Student: The target is lipopolysaccharide core heptose(I) kinase RfaP from Pseudomonas.
Target sequence: GAGQEWVAIQRLQALGVPTMTAVAFGEKGSNPADQYSFIITQELTPIISLEDLTLDWVKQPPVPAIKHALTLELARTVGAMHRGGVNHRDCYLCHFLLHTDRPISVDNLKLSVIDLHRAQVRATIPVRWRNKDLAGLYYSALEIGLTQRDKLRFPKAY
Starting binder sequence: DSDAEELKVELLKLLTENGLHINLSSIKLKKKPKDSDEDDEDDDDVEEVEFSAIAILNGKEKRARVIITRNKKTGRIPIHIYLK

In silico complex, binder last:
């Protein structure tokens, strides 16, 4: 329910993983069979999604140091999320937002995770669900011009 | 479509009870097909409706994306509202 997204946001914040701002959460009724719930979140700004950021990478490759740092930061972010018991279920580049209120540099990258409406929070993530998140992320990055060496950087930081 | 209208009415009622006002007159209704991922067993009993709306919050207009999910197994209807 909406409570799952509310809990996921709170869990990510407690883990130090940046995410959306939860504005409100509410439930109606005490009968589990007829429960409505809602959550309201404010979208982050200024940002660029990693999907949008990487659209032209094949034709206009980024500075290698930035590409490497971004790969490590993404791996660290996803790893922290999974170790903290959260699997996203829509784990794609479009749901990781790079904050642009700061210069983009090797030591100044901030990523936020969004669109947690299907996320699940557990004590420990089953390997199946962890792998589905990672597969989705890999799929979303298939055509952005990553070398095999680039792809090997992700597991080292995960 | 009558199921989507029912959910819209319940959403407006729930928001009003919590002191929130959302104008839904500029809504583009979009049925989201079920995710066909075979490993996701709880999606078998889930219907999802997504629409965009104009939310009026404290007298200010904001664009909103609204996702309503109906879990047929549990009867729960979570509503996710993303303010732009």
């Amino acid at each position: 329910g909406a409570g799952q997204e509310w809990v996921a946001i709170q869990r990510l914040q407690a883990l130090g993983v940046p995410t959306m701002t939860a504005v409100a959460f509410g439930e109606k009724g005490s009968n589990p069979a007829d429960q409505y719930s809602f959550i309201i979140t404010q979208e982050l700004t200024p940002i660029i999604s990693l999907e949008d950021l990487t659209l032209d990478w094949v034709k206009q490759p980024p500075v290698p140091a930035i590409k490497h740092a971004l790969t490590l930061e993404l791996a660290r972010t996803v790893g922290a999320m999974h170790r903290g018991g959260v699997n996203h279920r829509d784990c794609y580049l479009c749901h990781f937002l790079l904050h642009t209120d700061r210069p983009i540099s090797v030591d100044n990258l901030k990523l936020s995770v969004i669109d947690l409406h299907r996320a699940q929070v557990r004590a420990t993530i089953p390997v199946r669900w962890r792998n589905k998140d990672l597969a989705g992320l890999y799929y979303s990055a298939l055509e952005i011009g990553l070398t095999q060496r680039d792809k090997l950087r992700f597991p080292k930081a995960y | 479509d009558s199921d989507a209208e029912e959910l819209k009415v319940e959403l407006l009622k729930l928001l009003t009870e919590n002191g929130l006002h959302i104008n839904l007159s500029s809504i583009k209704l979009k049925k989201k097909p079920k995710d066909s991922d075979e490993d996701d067993e709880d999606d078998d009993d889930v219907e999802e409706v997504e629409f965009s709306a104009i939310a009026i919050l404290n007298g200010k207009e904001k664009r909103a994306r609204v996702i309503i999910t109906r879990n047929k197994k549990t009867g729960r209807i979570p509503i996710h509202i993303y303010l732009k």
Everything said here about structure and binding comes from computation; none of it has been measured in a laboratory.
The first design is p.Ile77Trp/p.Leu83Ile, with both substitutions on the binder's third strand. How does it fare?

Tutor: The modelled interface deteriorates, so the starting design remains the running best. In that design, Ile77 pairs backbone to backbone with the target's Gln35 and Ser37 and rests on Tyr36. Leu83 pairs likewise with Thr41 and Glu43, and its side chain covers Ile40 and Gln42. With both changes, the model no longer places the binder dependably, so the new contacts can't be read. Trp is much bulkier than Ile, which may be hard to fit here, but the pair doesn't show which change does the harm.

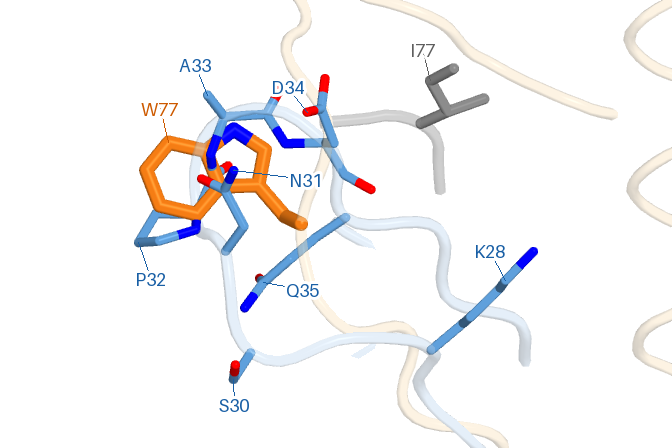
p.Ile77Trp laid onto the earlier design's pose, near target residues Lys28 to Gln35, with the old side chain gray, the new one orange and the target blue. The close-ups each come from a single predicted structure, whose polar contacts are dashed; only those that persist from model to model count as bonds in the text.

Student: Next is p.Leu57His/p.Arg76Lys, again on the starting design. Position 57 is on strand 1 and 76 on strand 3. What happens?

Tutor: This design is predicted to be beneficial and becomes the running best. The direct contacts hardly account for it. Leu57 has no steady partner, and His57 only grazes the target's Val23. Position 76 stays at the fringe of Gln35 with either side chain. Elsewhere, Leu7 now rests on Tyr36 and Glu48 hydrogen-bonds to His117, while Leu15 and Leu20 lose their hold on Phe38. The two changes came together, so neither can claim the gain.

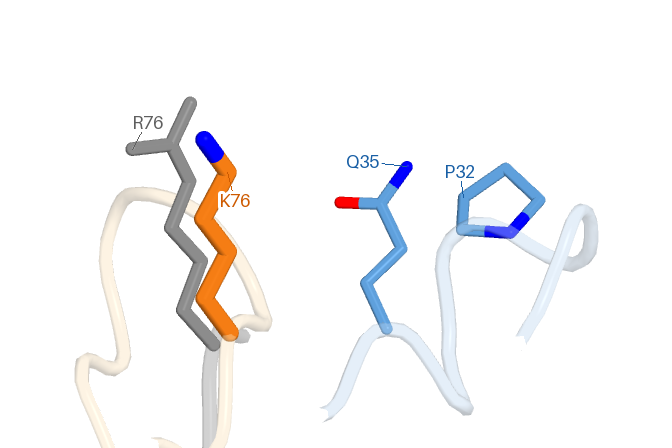
p.Arg76Lys beside target residues Pro32 and Gln35.

Student: On that new background, p.Ile79Leu/p.Leu83Gly changes two strand 3 positions. Does the strand accept them?

Tutor: No, the design is predicted to be strongly deleterious and is dropped. Ile79 pairs with the backbone of Ser37 and Ile39 and sits against Phe38, while Leu83 covers Ile40 and Gln42. The variant has no trustworthy modelled placement. Gly has no side chain with which to replace Leu83's greasy surface, a likely part of the loss, though Ile79Leu may contribute too.

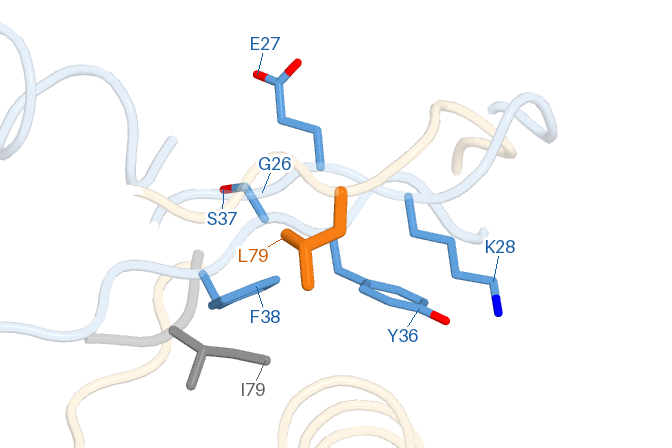
p.Ile79Leu laid onto the earlier design's pose, near target residues Lys28, Tyr36, Ser37 and Phe38.

Student: Now a single substitution, p.Pro78Ser, in the same strand. What does it do?

Tutor: The modelled interface improves, and Ser78 joins His57 and Lys76 in the running best. Pro78 rests on the target's Gly1 and Ala2. Ser78 keeps contact with Gly1 and adds hydrogen bonds to the backbone of Ala2 and to Ser37. A small polar side chain that can hydrogen-bond probably suits this spot better than Pro's ring. There are small costs elsewhere: Leu14 leaves Lys28, and His80 no longer leans on Glu5.

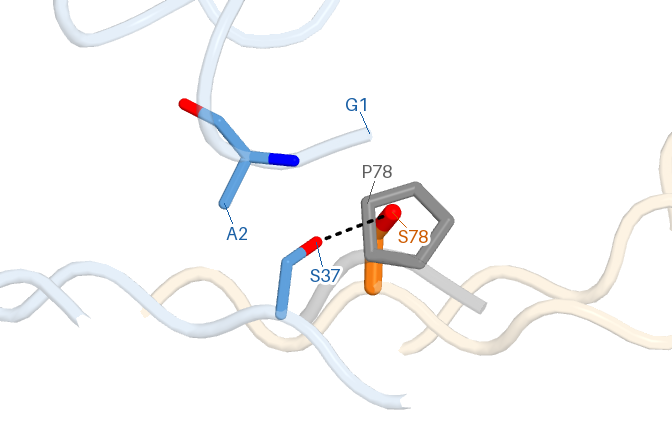
p.Pro78Ser beside target residues Gly1, Ala2 and Ser37.

Student: The next design is p.Lys32His/p.Tyr82Arg. Position 32 lies in a loop, and 82 near the end of strand 3. Does a positive charge at 82 work?

Tutor: This pair is predicted to be strongly deleterious, so Lys32 and Tyr82 stay. Tyr82 hydrogen-bonds to the target's Glu5 and Asp115 and also lies against Met20. Arg82 forms salt bridges with both acids but gives up Met20. The loss of aromatic surface may outweigh the added charge pairing. Lys32 merely skims His117, and His32 has no steady contact; its share of the loss remains unknown.

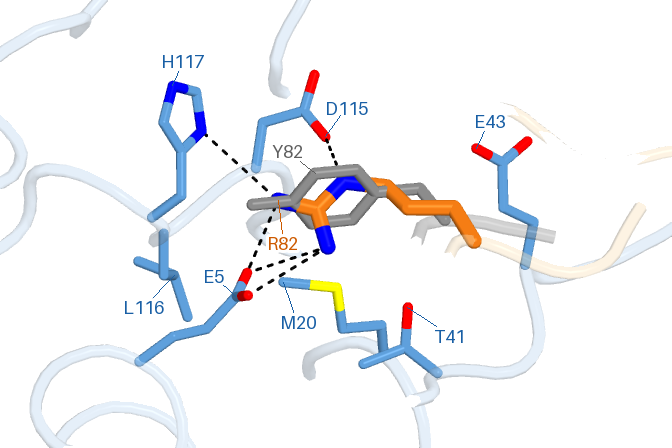
p.Tyr82Arg among target residues Glu5, Met20, Asp115 and His117.

Student: What about p.His57Leu/p.Ser78Gly, which restores the original residue at 57 and puts a new one at 78?

Tutor: The modelled interface deteriorates sharply, and the running best stands. Ser78's hydrogen bonds to Ala2 and Ser37 disappear, leaving Gly78 with only marginal contact. Gly has no side chain to make them, which plausibly hurts. Leu57 loses the slight touch on Val23, and Ile81 loses a backbone hydrogen bond to Thr41. The two substitutions aren't separated here.

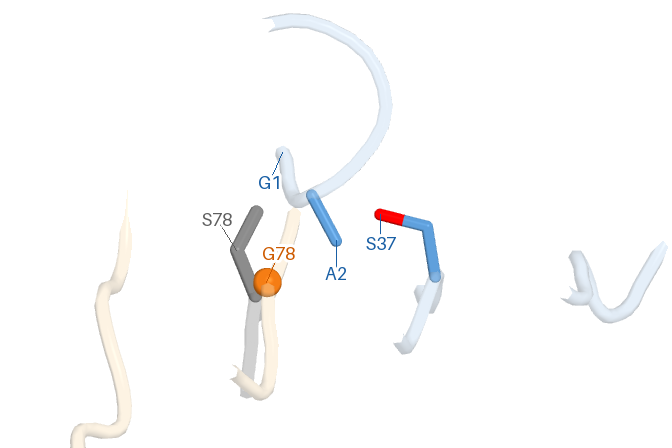
p.Ser78Gly beside target residues Gly1, Ala2 and Ser37.

Student: Then take position 57 alone: p.His57Ile, on strand 1.

Tutor: By itself, it is predicted to be strongly deleterious, so His57 remains. That is surprising, because His57 only skims Val23 and Ile57 loses no more than that directly. Leu14 even gains contact with Lys28 and Tyr36, though Ile81 again loses its extra hydrogen bond to Thr41. The contacts don't adequately explain so large a drop.

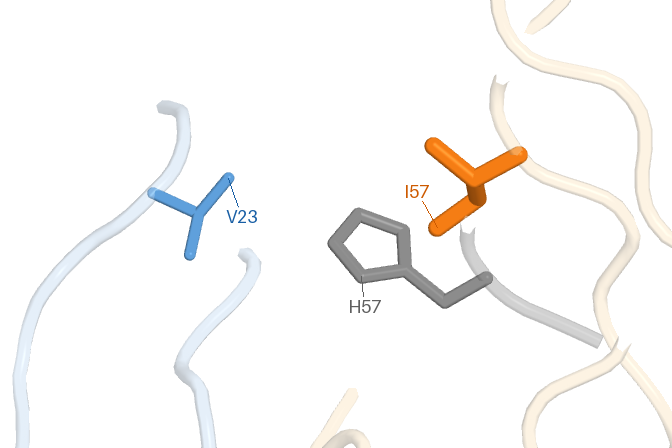
p.His57Ile near target residue Val23.

Student: Back to strand 3 with p.Ile81Val/p.Leu83Ala, which trims two greasy side chains. What is the result?

Tutor: The modelled interface becomes much worse, and the design is rejected. Val81 keeps its backbone pairing with Ile39 and Thr41 and still covers Ile40. Ala83 keeps its pairing with Thr41 and Glu43 but no longer covers Ile40 and Gln42. Ala is probably too short to fill Leu's place, although the two changes were made together.

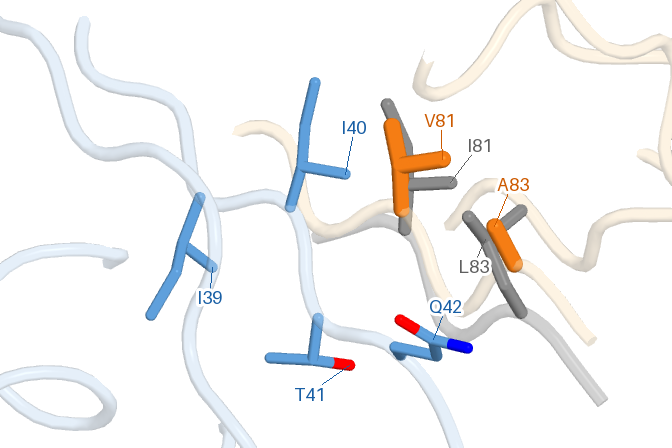
p.Ile81Val and p.Leu83Ala beside target residues Ile39, Ile40, Thr41 and Gln42.

Student: How about a gentler trim at the start of that paired stretch, p.Ile77Val?

Tutor: It is predicted to be neutral, so Ile77 is kept. Val77 retains the backbone pairing with Gln35 and Ser37 and the contact with Tyr36. The two side chains are similar in shape and greasiness, which fits the unchanged result.

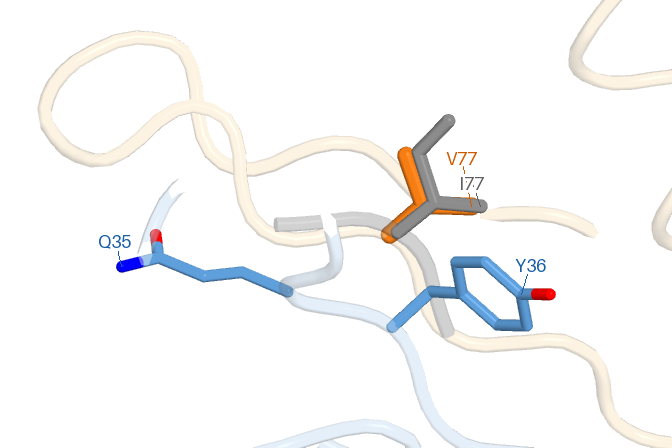
p.Ile77Val beside target residues Gln35 and Tyr36.

Student: And p.Asp39Glu, in the binder's acidic loop?

Tutor: There is essentially no predicted effect, and the running best doesn't change. Neither Asp39 nor Glu39 has a steady target contact, and both carry a negative charge.

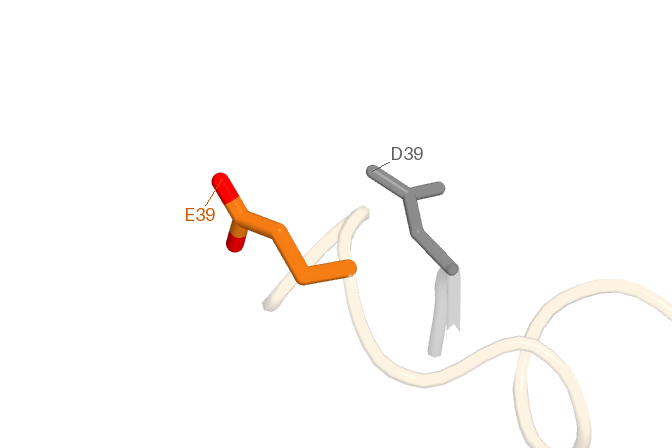
p.Asp39Glu, with no target residue close enough to be drawn.

Student: Position 83 returns with p.Leu83His, this time alone. Can a ring with polar character stand in for Leu?

Tutor: It is predicted to be strongly deleterious, and Leu83 stays. The model can't place this variant reliably, so what His83 would touch is unknown. What is at stake is Leu83's cover over Ile40 and Gln42; a more polar side chain is likely a poorer match for the greasy Ile40.

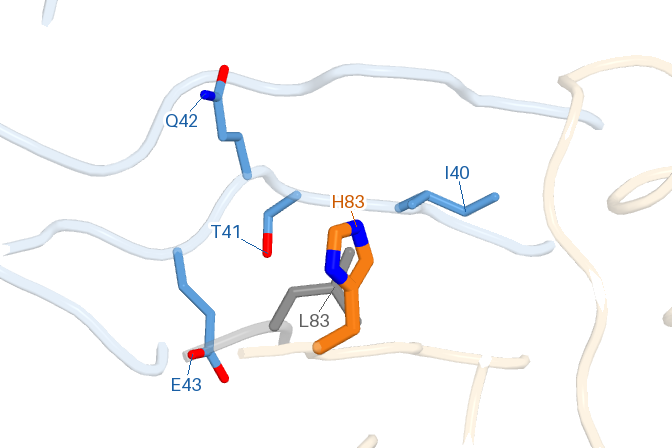
p.Leu83His beside target residues Ile40, Thr41, Gln42 and Glu43.

Student: Next comes p.Leu7Val/p.Leu83Ala, joining a helix 1 position to the strand 3 position.

Tutor: The design falls far behind the running best and is set aside. Leu7 only brushes Tyr36, whereas Leu83 has broad contact. No dependable placement emerges for the variant. Losing Leu83's bulk may matter more, but this pair can't prove it.

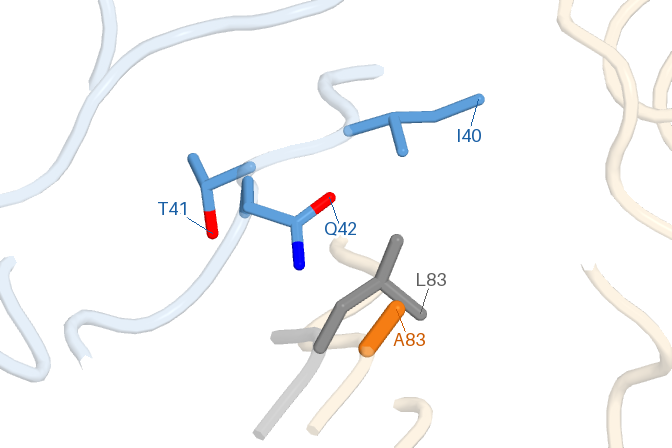
p.Leu83Ala beside target residues Ile40, Thr41 and Gln42.

Student: Would p.Leu83Val, a smaller change made alone, be mild enough?

Tutor: No, the modelled interface still deteriorates greatly, and Leu83 is retained. Val83 preserves the backbone pairing with Thr41 and Glu43 but loses the contact with Ile40 and Gln42. The shorter side chain probably can't cover them. Hydrogen bonds from Glu10 to Tyr36 and Lys62 to Gln42 vanish as well.

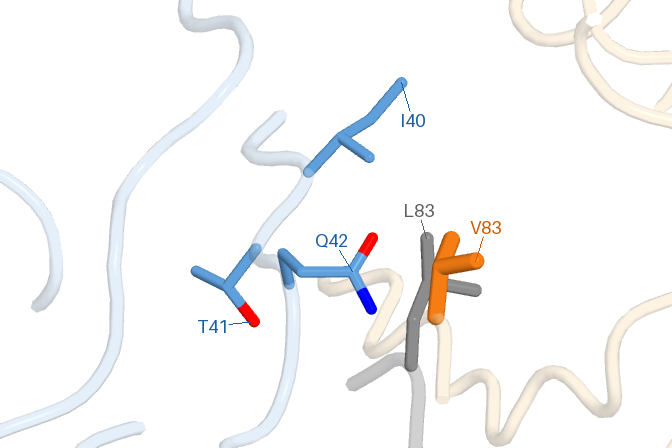
p.Leu83Val beside target residues Ile40, Thr41 and Gln42.

Student: Now p.Glu48Met/p.Ser78Asp, on strands 1 and 3. Does Asp do Ser's job at 78?

Tutor: The pair is predicted to be deleterious, though less severely than the last design, and neither change is kept. Asp78 reproduces Ser78's contacts with Gly1, Ala2 and Ser37. Met48, however, only grazes His117, where Glu48 hydrogen-bonds. Met's side chain is a poor hydrogen-bonding partner, which may explain some of the loss, but an effect of Asp78 can't be excluded.

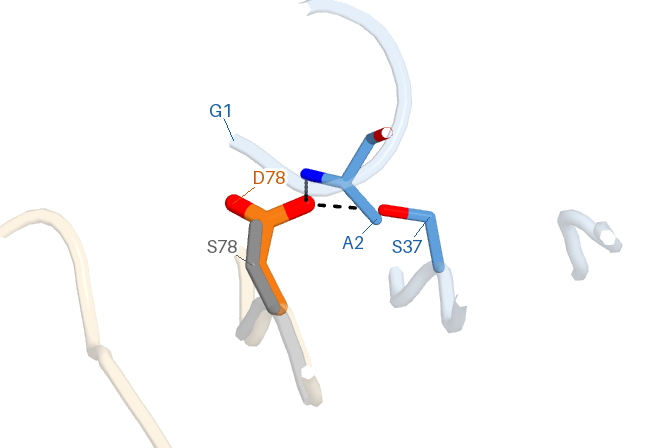
p.Ser78Asp beside target residues Gly1, Ala2 and Ser37.

Student: What follows from p.Lys28Thr, in a loop of the binder?

Tutor: It is predicted to be neutral, and the binder's Lys28 stays. Neither side chain reaches the target steadily. Glu10 does lose its contact with Tyr36, with no visible consequence for the ranking.

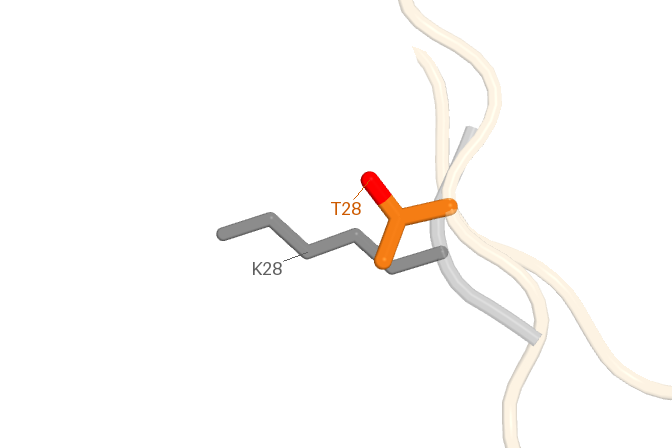
p.Lys28Thr, with no target residue close enough to be drawn.

Student: And p.Asp40Ile, which removes a charge from the acidic loop?

Tutor: This too is predicted to be neutral, so Asp40 is retained. In the running best, Asp40 only skims the target's Arg128 and Trp129, and Ile40 of the binder touches nothing steadily. Little contact was there to lose.

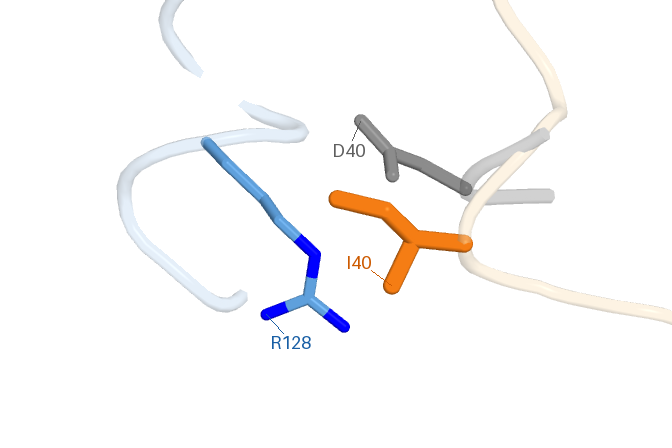
p.Asp40Ile near target residue Arg128.

Student: Finally, p.Leu14Ile/p.Leu20Ile, on helix 1 and in the loop after it. Does this reshaping matter?

Tutor: The modelled interface improves, and both substitutions are carried forward. Ile14 still rests on Phe38, as Leu14 did. Ile20 settles against the target's Ile40, which Leu20 merely grazed, and Asn18 shifts from Phe38 to Ile40. The fuller greasy contact around Ile40 may help, but the pair shares the credit.

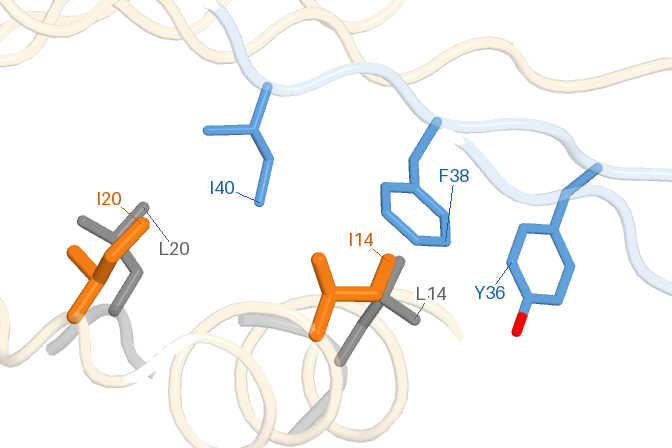
p.Leu14Ile and p.Leu20Ile beside target residues Tyr36, Phe38 and Ile40.

Student: So which design is best overall, and what does it carry?

Tutor: It is this last one, with Ile14, Ile20, His57, Lys76 and Ser78, and it is predicted to be far better than the start.
Final binder sequence: DSDAEELKVELLKILTENGIHINLSSIKLKKKPKDSDEDDEDDDDVEEVEFSAIAIHNGKEKRARVIITRNKKTGKISIHIYLK

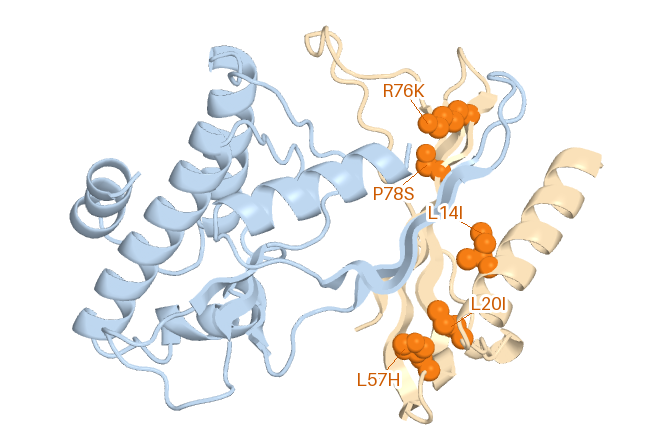
The whole final complex, with the target pale blue, the binder pale orange and the side chains that differ from the start shown as orange spheres.

Student: What does this target want from a binder?

Tutor: The predictions favor a strand that pairs with the target's edge from Gln35 to Glu43. Binder positions 77, 79, 81 and 83 carry it and need greasy side chains. Val serves as well as Ile at 77. Position 83 is the strictest: it wants Leu, since Val and His each fail alone, and every design with Ala, Gly or Ile there also loses, though alongside other changes.

Between these, position 78 favors small, polar Ser over Pro; Gly and Asp appear only in losing pairs. Keeping Tyr at 82, near Glu5, Met20 and Asp115, looks wise, as does Glu at 48 for His117, but neither was tested alone. His beats Ile at 57 for reasons the contacts leave unclear. Ile at 14 and 20, as a pair, suits Phe38 and Ile40.

The acidic loop, positions 37 to 43, faces Arg89, Arg122, Arg128 and Lys132, so negative charge makes sense there, yet the neutral result at 40 suggests that not every acid is essential. Above all, avoid shortening Leu83 or making it polar, and don't assume that intact backbone pairing makes up for lost side-chain cover.